MyfA is the subunit that builds the Myf fimbriae of Yersinia enterocolitica. The site we are looking at spreads across several of its strands and neighboring loops, and it mixes acidic, polar and aromatic side chains.

Here is the target sequence: EPTVINSKDISATKTVKEGGSFSVEFKATENEIVSGKLDADTPAFHLVMSDSGEHKGWNVRPTGASEGGQMVSADGTRVDLHTNELSWDNDHWWIDDGSERVEATFFLAAGDEVKAGEYQFTGRVEEYVE

The binder is a nanobody, which starts from this sequence: QVQLVESGGGLVQAGGSLRLSCAASGFTDDKYRMNWFRRAPGKEREFVAAISILRGDTFYTDSVQGRFTISRDHAKNTVSLQMNSLRPEDTAVYYCAASVSLGADIEYYWGQGTRVTVSA

The predicted pose of the binder on its target:
């Protein structure tokens, strides 16, 4: 019969979190933008919309001064935002995409003239099921 | 792997027309823009026109508005630039480029360029 000559108990805990939660992250991108005529499509904001629950898609609705899909400075200067990932329908962006994670990068278009300033975008993300 | 190949450049007299084409391959979705840029002798590369692949919206720099038309052939996965009423100042190497969202960044993929010469 084997003789046990050393022993040590081991234990650990692993947490399994509840899945399927709605969350939205919206941040200015980290690149610097220099005033003048843009020579490239230039990132400005990044959006991540998440939900592991069933859904059909997402709306991103500009609000307040940003209505029309613009970022706006305190002095009222407005610059159009564009995105490759979402469609535009009259007054908001949208996408039919039931994936758990959907992201969009909003950018300033090459060729646009952009004045120096501190710009803000405000909007509302809506998750829809039909 | 993304690859862009331009064609259609050449010599043309002022007032004439040319049609450039860009064959695109290696994309996995429609979430990008196709662009034309140009570089005239002694100058920096400048934006000319763009088309959103997902939405079909088009954009043009002022100096070509009304003369150039960017379009897309869905079946052939090609983008074209119809250049009408050409002027000597349109002489340049024209580049097809894709601006693609990669996370929070926009990354450009470039073709090799095709030369357009507009003689007086």
């Amino acid at each position: 019969e084997p003789t046990v000559i050393n022993s040590k108990d081991i234990s650990a805990t692993k947490t399994v979190k509840e899945g399927g939660s709605f969350s939205v992250e919206f941040k200015a991108t980290e690149n610097e933008i220099v005033s003048g005529k843009l020579d490239a499509d230039t990132p400005a904001f990044h959006l991540v919309m998440s939900d592991s629950g069933e859904h059909k898609g997402w709306n991103v609705r500009p609000t307040g001064a940003s209505e029309g899909g613009q970022m706006v400075s305190a002095d009222g200067t407005r610059v159009d935002l564009h995105t490759n990932e979402l469609s535009w329908d009259n007054d908001h962006w949208w996408i039919d995409d039931g994936s758990e994670r959907v992201e969009a990068t909003f950018f300033l278009a090459a060729g646009d003239e952009v004045k120096a300033g501190e710009y803000q975008f405000t909007g509302r993300v809506e998750e829809y099921v039909e | 792997q993304v690859q862009l190949v331009e064609s259609g450049g050449g010599l043309v007299q002022a007032g004439g027309s040319l049609r450039l084409s860009c064959a695109a391959s290696g994309f996995t979705d429609d979430k990008y823009r196709m662009n034309w840029f140009r570089r005239a002798p002694g100058k920096e590369r400048e934006f000319v026109a763009a088309i959103s692949i997902l939405r079909g919206d088009t954009f043009y720099t002022d100096s070509v508005q009304g003369r150039f038309t960017i379009s897309r052939d869905h079946a052939k996965n090609t983008v074209s630039l119809q250049m009408n009423s050409l002027r000597p100042e349109d002489t340049a190497v024209y580049y097809c480029a894709a601006s693609v969202s990669l996370g929070a960044d926009i990354e450009y993929y470039w073709g090799q360029g095709t030369r357009v010469t507009v003689s007086a």

The structures and binding effects we discuss are all computed, not measured. Residues are numbered sequentially along each chain, without an antibody numbering scheme.

At the outset, the binder's CDR1 offers Arg33 for a salt bridge with target Asp41. CDR2 lies along the target from His82 to Trp88, CDR3 reaches target residues including Pro43, Asn84 and Phe107, and framework Phe47 rests against target Ala110 and Gly111. Each trial modifies the best design so far, which we call the parent sequence.

We begin with N35R, V100H and I106K, which together are predicted to impair binding severely. In the parent sequence, Asn35 in CDR1 and Val100 in CDR3 only graze the target, while Ile106 sits against target Pro43 and Phe107. A charged lysine may suit that nonpolar patch poorly, but the variant cannot be placed reliably, so its contacts are uncertain.

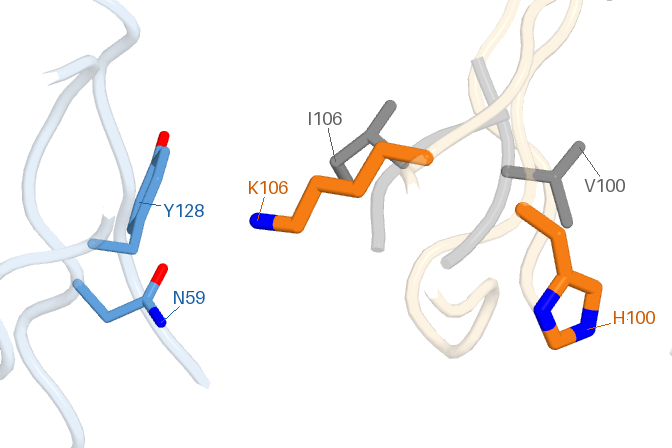
Binder substitutions I106K and V100H are shown with target Asn59 and Tyr128, with old side chains in gray, new ones in orange and target residues in blue. Throughout, dashed lines are the polar contacts of just the one model drawn; the text follows the consensus of the predictions, so the two can differ.

Trial 2 combines K31S, L54Y and S99N, one in each CDR, and is expected to reduce affinity greatly. Binder Lys31 and Leu54 originally cover the target loop from Asn84 to Leu86, and Ser99 hydrogen-bonds to target Asp41 and Asn84. We do not know what the replacements touch, and cannot single out any of them.

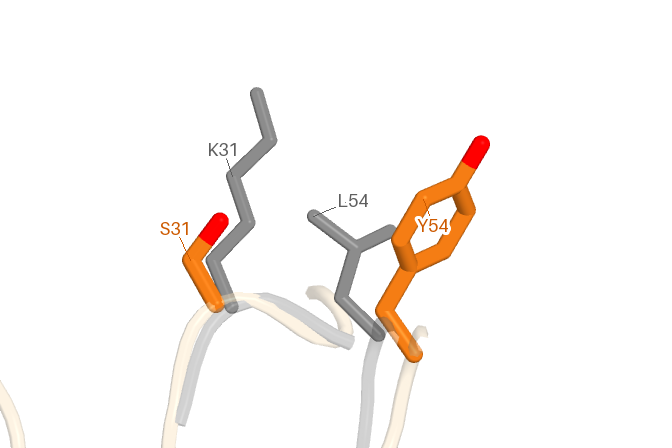
This close-up shows the binder's K31S and L54Y substitutions.

Next comes K31T alone, and the predicted loss of affinity is large. The binder's lysine lies against target Asn84 and Glu85; with threonine, no dependable complex emerges. A long, positive side chain plausibly suits this acidic neighborhood better than a short, branched one.

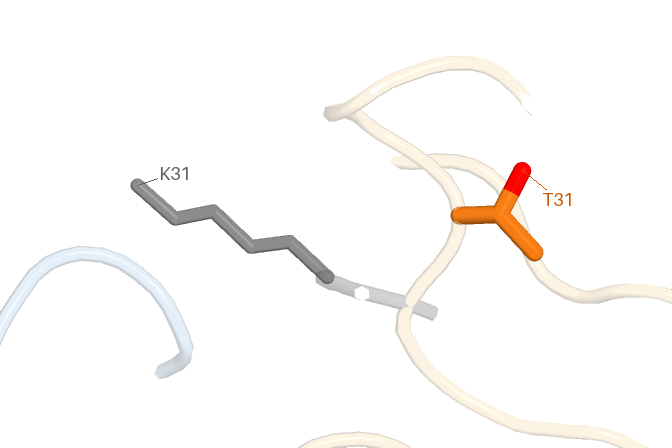
The view centers on K31T in the binder.

In trial 4, R55G, S99G and A104P are predicted to impair binding. Glycine at binder position 55 gives up the arginine's contact with target Ser87 and Trp88. Gly99 keeps the backbone hydrogen bond to target Asn84 but has no side chain to offer Asp41, and binder Lys31 also loses its packing. Pro104 touches target His46 as alanine does, so the glycines are the likelier cause.

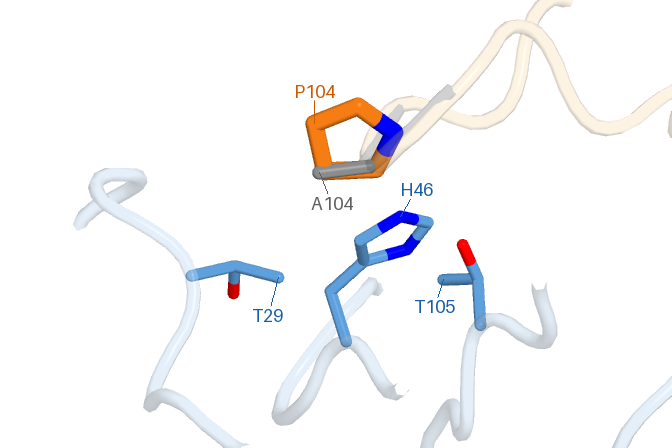
Binder A104P appears with target Thr29, His46 and Thr105.

Putting K31T, L54S and S99N together is expected to reduce affinity sharply. These binder positions normally meet target Asp41 and the stretch from Asn84 to Leu86, and the new arrangement is too uncertain to read. K31T is damaging by itself, so we learn little about its companions. The starting design remains the parent sequence.

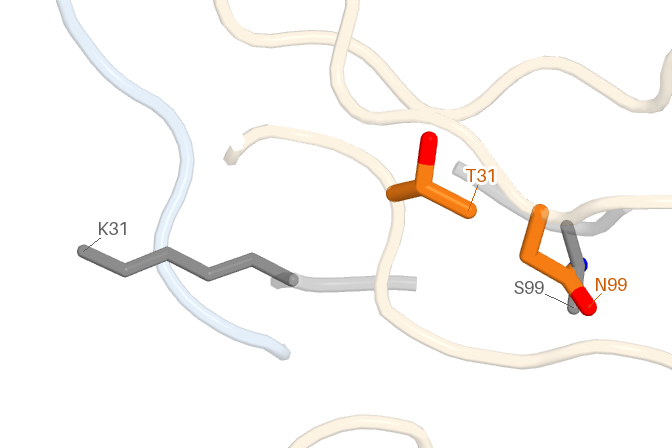
Here we see K31T and S99N on the binder.

Trial 6 introduces S52K, S99V and I106L, a set predicted to improve binding. In CDR2, Ser52 has no lasting contact, whereas lysine reaches the backbone of target Thr83 and Leu86 and lies against Asn84. Its amino group is a natural hydrogen-bond donor for backbone carbonyls. In CDR3, Leu106 keeps target Pro43 and Phe107 and adds Asp41 and Thr42. Val99 loses serine's hydrogen bond to target Asp41, but binder Asn35 now supplies one, and binder Lys31 gains a salt bridge to target Asp97. We cannot divide the credit, and all three substitutions are carried forward.

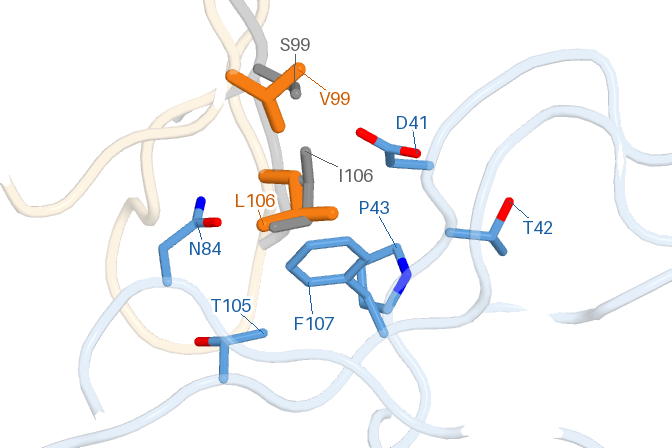
Binder I106L and S99V are drawn among target Asp41, Thr42, Pro43, Asn84 and Phe107.

With L54S, F59N and L106W, predicted affinity is about unchanged. The nanobody shifts: Ser54 lets go of target Glu85 and Leu86, binder position 59 moves from target His82 to Ala110 and Gly111, and the bulky Trp106 meets target Thr29, Asn31, Pro43 and Thr105. Gains appear to offset losses, and we keep the parent sequence.

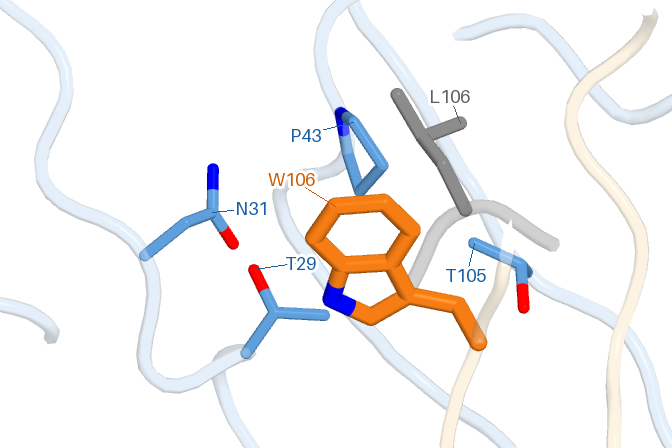
Binder L106W is shown with target Thr29, Asn31, Pro43 and Thr105.

Trial 8 tests A104P by itself, with essentially no change expected in affinity. Either side chain rests on target His46, though binder Val99 loses its contact with target Asp41. CDR3 seems to tolerate proline's constrained backbone here without clear benefit, and the substitution is not retained from this trial.

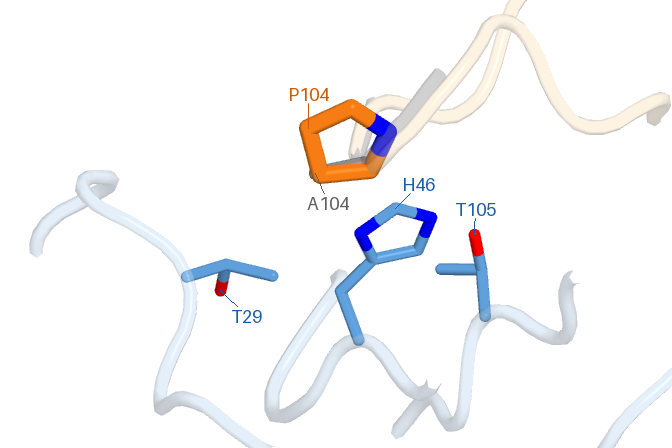
Target Thr29, His46 and Thr105 frame the binder's A104P substitution.

Now K52N, which is predicted to impair binding. Asparagine still hydrogen-bonds to the backbone of target Thr83, but no longer reaches Leu86 or lies against Asn84. Binder Arg55 picks up backbone bonds to this loop, while the bridge from Lys31 to target Asp97 disappears. Lysine's length, its charge or both seem to matter.

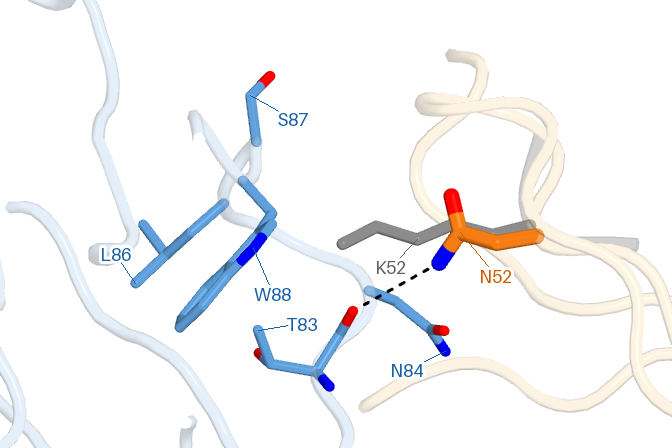
Binder K52N appears beside target Thr83, Asn84, Leu86, Ser87 and Trp88.

For R33Y, S101R and D105F, the expectation is a steep reduction in affinity. Tyrosine cannot reproduce the salt bridge from binder Arg33 to target Asp41, and a large arginine replaces the small Ser101 that hydrogen-bonds to target Glu85. Binder Asp105 has only glancing contact to lose. Disrupted polar pairing is a reasonable guess, although there is no trustworthy structure to check it against.

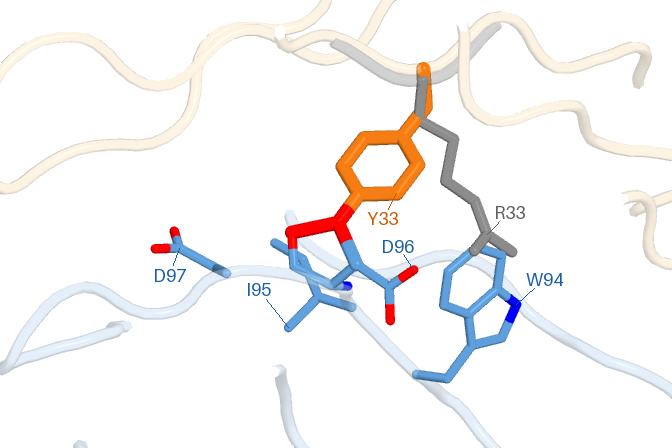
Binder R33Y is drawn with target Trp94, Ile95, Asp96 and Asp97.

Trial 11 brings N35H, L54Y and R55S, and is predicted to impair binding badly. His35 preserves the hydrogen bond to target Asp41. Tyr54 exchanges target Glu85 and Leu86 for Ser87, and Ser55 makes no consistent contact. Elsewhere, binder Arg33 and Lys31 lose their salt bridges to target Asp41 and Asp97, which suggests that the cost extends beyond the substituted positions.

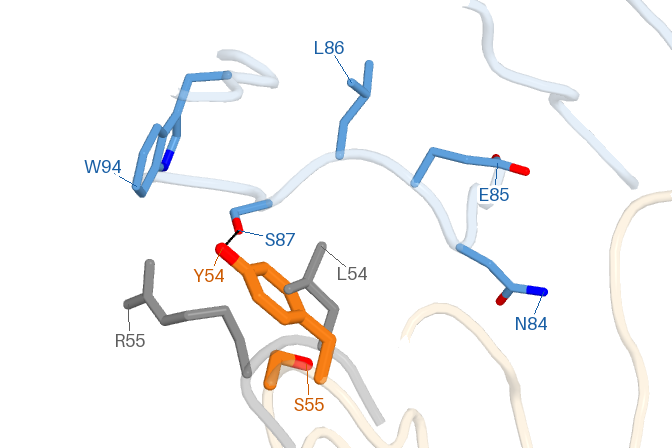
Binder L54Y and R55S are shown near target Asn84, Glu85, Leu86, Ser87 and Trp94.

The combination of R33L, L54D and F59Q is expected to reduce affinity. Leu33 still touches target Phe107 but cannot pair with the charge on Asp41. The nanobody repositions, with Asp54 hydrogen-bonding to target Thr83, Trp88 and Trp93, and Gln59 meeting target Ala109 in place of His82. Binder Lys52 takes over the salt bridge to target Asp41, apparently without making up for what is lost.

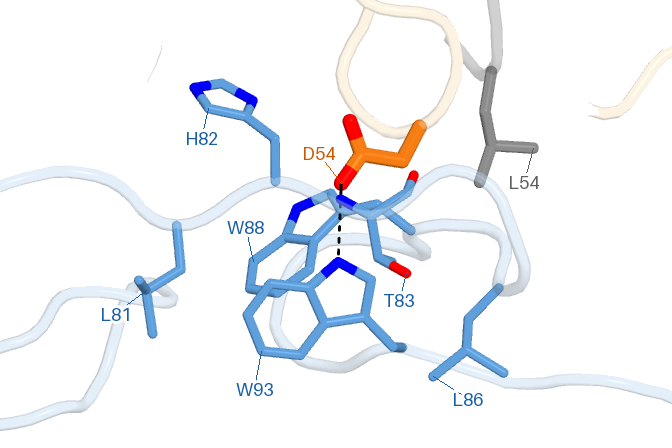
Binder L54D sits among target His82, Thr83, Leu86, Trp88 and Trp93.

In trial 13 we have L54Q, S101L and D105V, and binding is predicted to be greatly impaired. Binder Leu54 and Ser101 both engage target Glu85, one through packing and the other through a hydrogen bond. The substitutions make the first polar and strip the second of its hydroxyl. That may explain the result, but the variant's placement is unreliable.

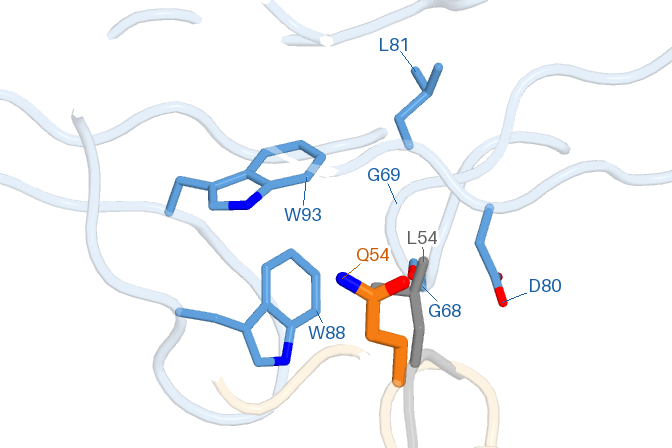
Binder L54Q is pictured with target Gly68, Gly69, Asp80, Leu81, Trp88 and Trp93.

The single substitution D57N is expected to enhance affinity slightly. Neither residue at this CDR2 position holds a stable contact with the target, although binder Arg33 gains packing against target Asp41. Removing a negative charge could help against an acidic target, but the direct contacts offer no explanation. Asn57 joins the parent sequence.

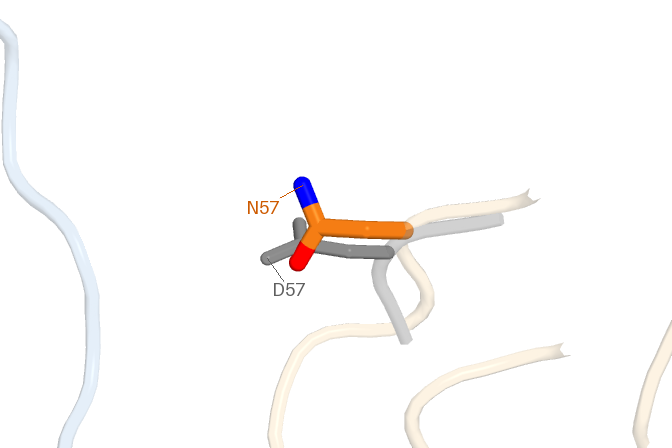
This view shows D57N in the binder.

Trial 15 makes K52Y, which is predicted to impair binding severely. Tyrosine hydrogen-bonds to the backbone of target Thr83 and Asn84, but lysine's bond to Leu86 is gone. So are the contacts of binder Leu54 with target Leu86, Phe37 with target Ala110, and Lys31 with target Asp97. Both a smaller and a bulkier neutral residue fall short at position 52, which points to the value of a flexible, positive side chain.

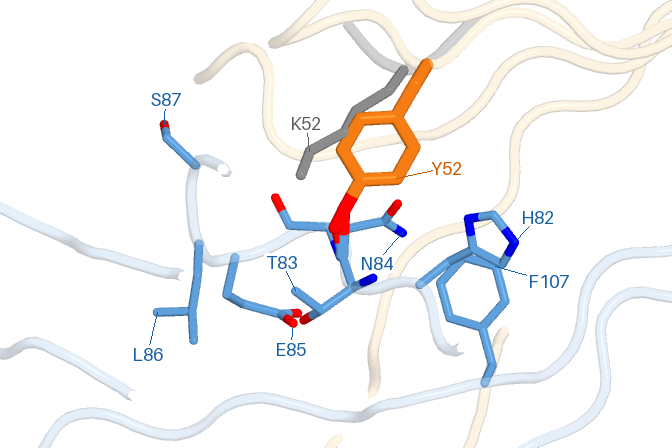
Binder K52Y is drawn with target His82 through Ser87, and Phe107.

Taken together, L54F, V99N and L106I are expected to reduce affinity by a wide margin. In the parent sequence, Leu54 touches target Leu86, Val99 meets target Asp41 and Asn84, and Leu106 covers the patch around target Pro43 and Phe107. The variant yields no convincing arrangement. Every trial with Asn99 has fared very poorly, but always alongside other substitutions.

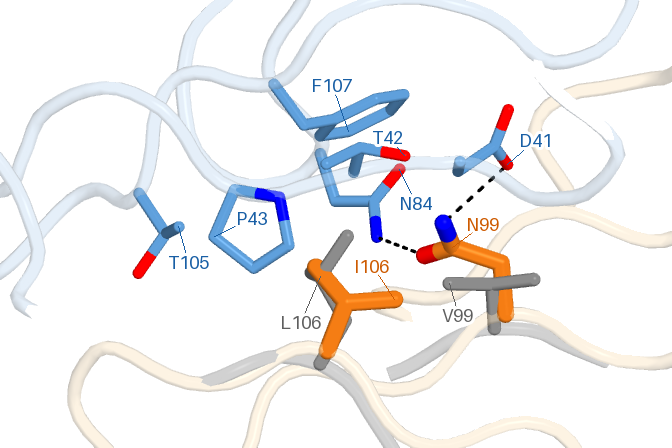
Binder L106I and V99N appear with target Asp41, Pro43, Asn84, Thr105 and Phe107.

Trial 17 combines D29N, R55Q and A104P, and is predicted to improve binding. Where Arg55 touches target Ser87, glutamine also lies against Trp88 and hydrogen-bonds to its backbone, a job well suited to an amide. Position 29 in CDR1 sheds a negative charge without engaging the target, and Pro104 stays on target His46. Since proline alone made little difference earlier, Gln55 is an appealing explanation, though it is not isolated here. All three enter the parent sequence.

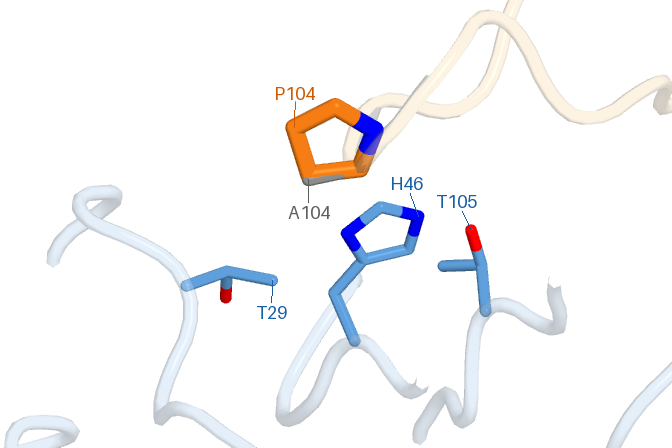
The binder's A104P is seen alongside target Thr29, His46 and Thr105.

With K31G, L54N and D105W, a large reduction in affinity is expected. Gly31 loses lysine's contact with target Glu85, and Asn54 trades packing on target Glu85 and Leu86 for a hydrogen bond to the Asn84 backbone. Trp105, despite its size, only brushes the target. Uncovering target Glu85 probably costs more than the new hydrogen bonds return.

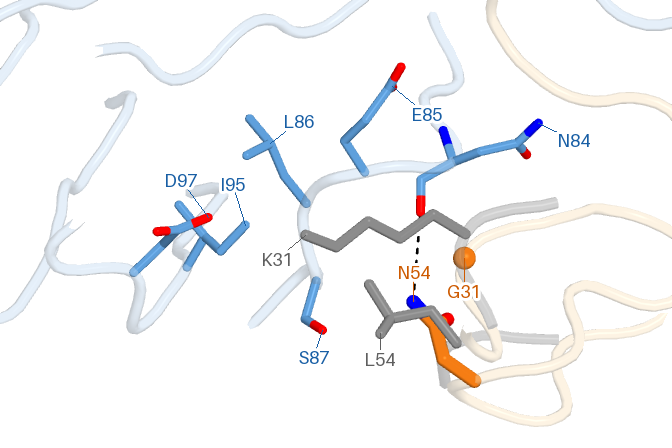
Binder L54N and K31G are shown with target Asn84, Glu85, Leu86 and Asp97.

Trial 19 is Y32Q in CDR1, predicted to impair binding greatly. Both side chains merely skim target Asn84, so direct contact does not account for this. Elsewhere, binder Asn35 loses its hydrogen bond to target Asp41, while Phe37 and Leu54 come away from target Ala110 and Glu85. The aromatic ring may help hold the binder's loops in shape.

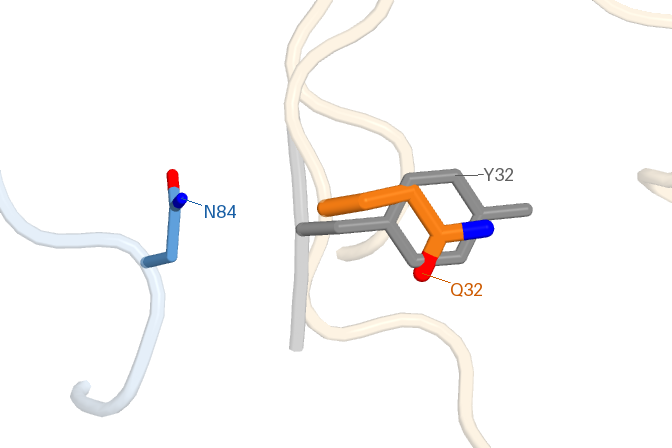
Binder Y32Q is drawn beside target Asn84.

The best design overall is therefore the one from trial 17, which is predicted to bind far better than the starting nanobody. It carries D29N, S52K, R55Q, D57N, S99V, A104P and I106L, and its interface is modelled with confidence.

Its sequence is: QVQLVESGGGLVQAGGSLRLSCAASGFTNDKYRMNWFRRAPGKEREFVAAIKILQGNTFYTDSVQGRFTISRDHAKNTVSLQMNSLRPEDTAVYYCAAVVSLGPDLEYYWGQGTRVTVSA

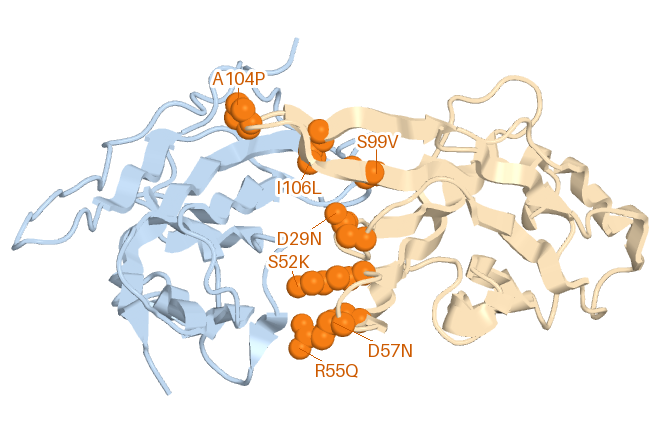
The whole final complex has the target in pale blue and the binder in pale orange, with side chains that differ from the start as orange spheres.

So what does MyfA want from a binder? Along the target stretch from His82 to Trp88, the predictions favor hydrogen bonds to the backbone combined with close packing. That means a long, positive Lys52, a nonpolar Leu54 and, with less certainty, the amide of Gln55. Target Glu85 is best met by binder Lys31 and the small hydroxyl of Ser101. Among these, the two lysines have the direct support of single substitutions.

Around target Asp41, the favored binder offers a positive Arg33 and hydrogen bonds from Asn35 and Tyr108, with a compact Val99 nearby. Nonpolar contacts complete the interface: binder Leu106 on target Pro43 and Phe107, alanine or proline at 104 on target His46, Phe59 on target His82, and framework Phe37 and Phe47 on target Ala110. Neutral asparagine is mildly preferred to aspartate at binder position 57.

The predictions argue against shortening binder Lys31, replacing Lys52 with a neutral residue, or exchanging the ring of Tyr32 for an amide, however little it touches the target. They also disfavor combinations that remove Arg33, enlarge Ser101 or put asparagine at binder position 99.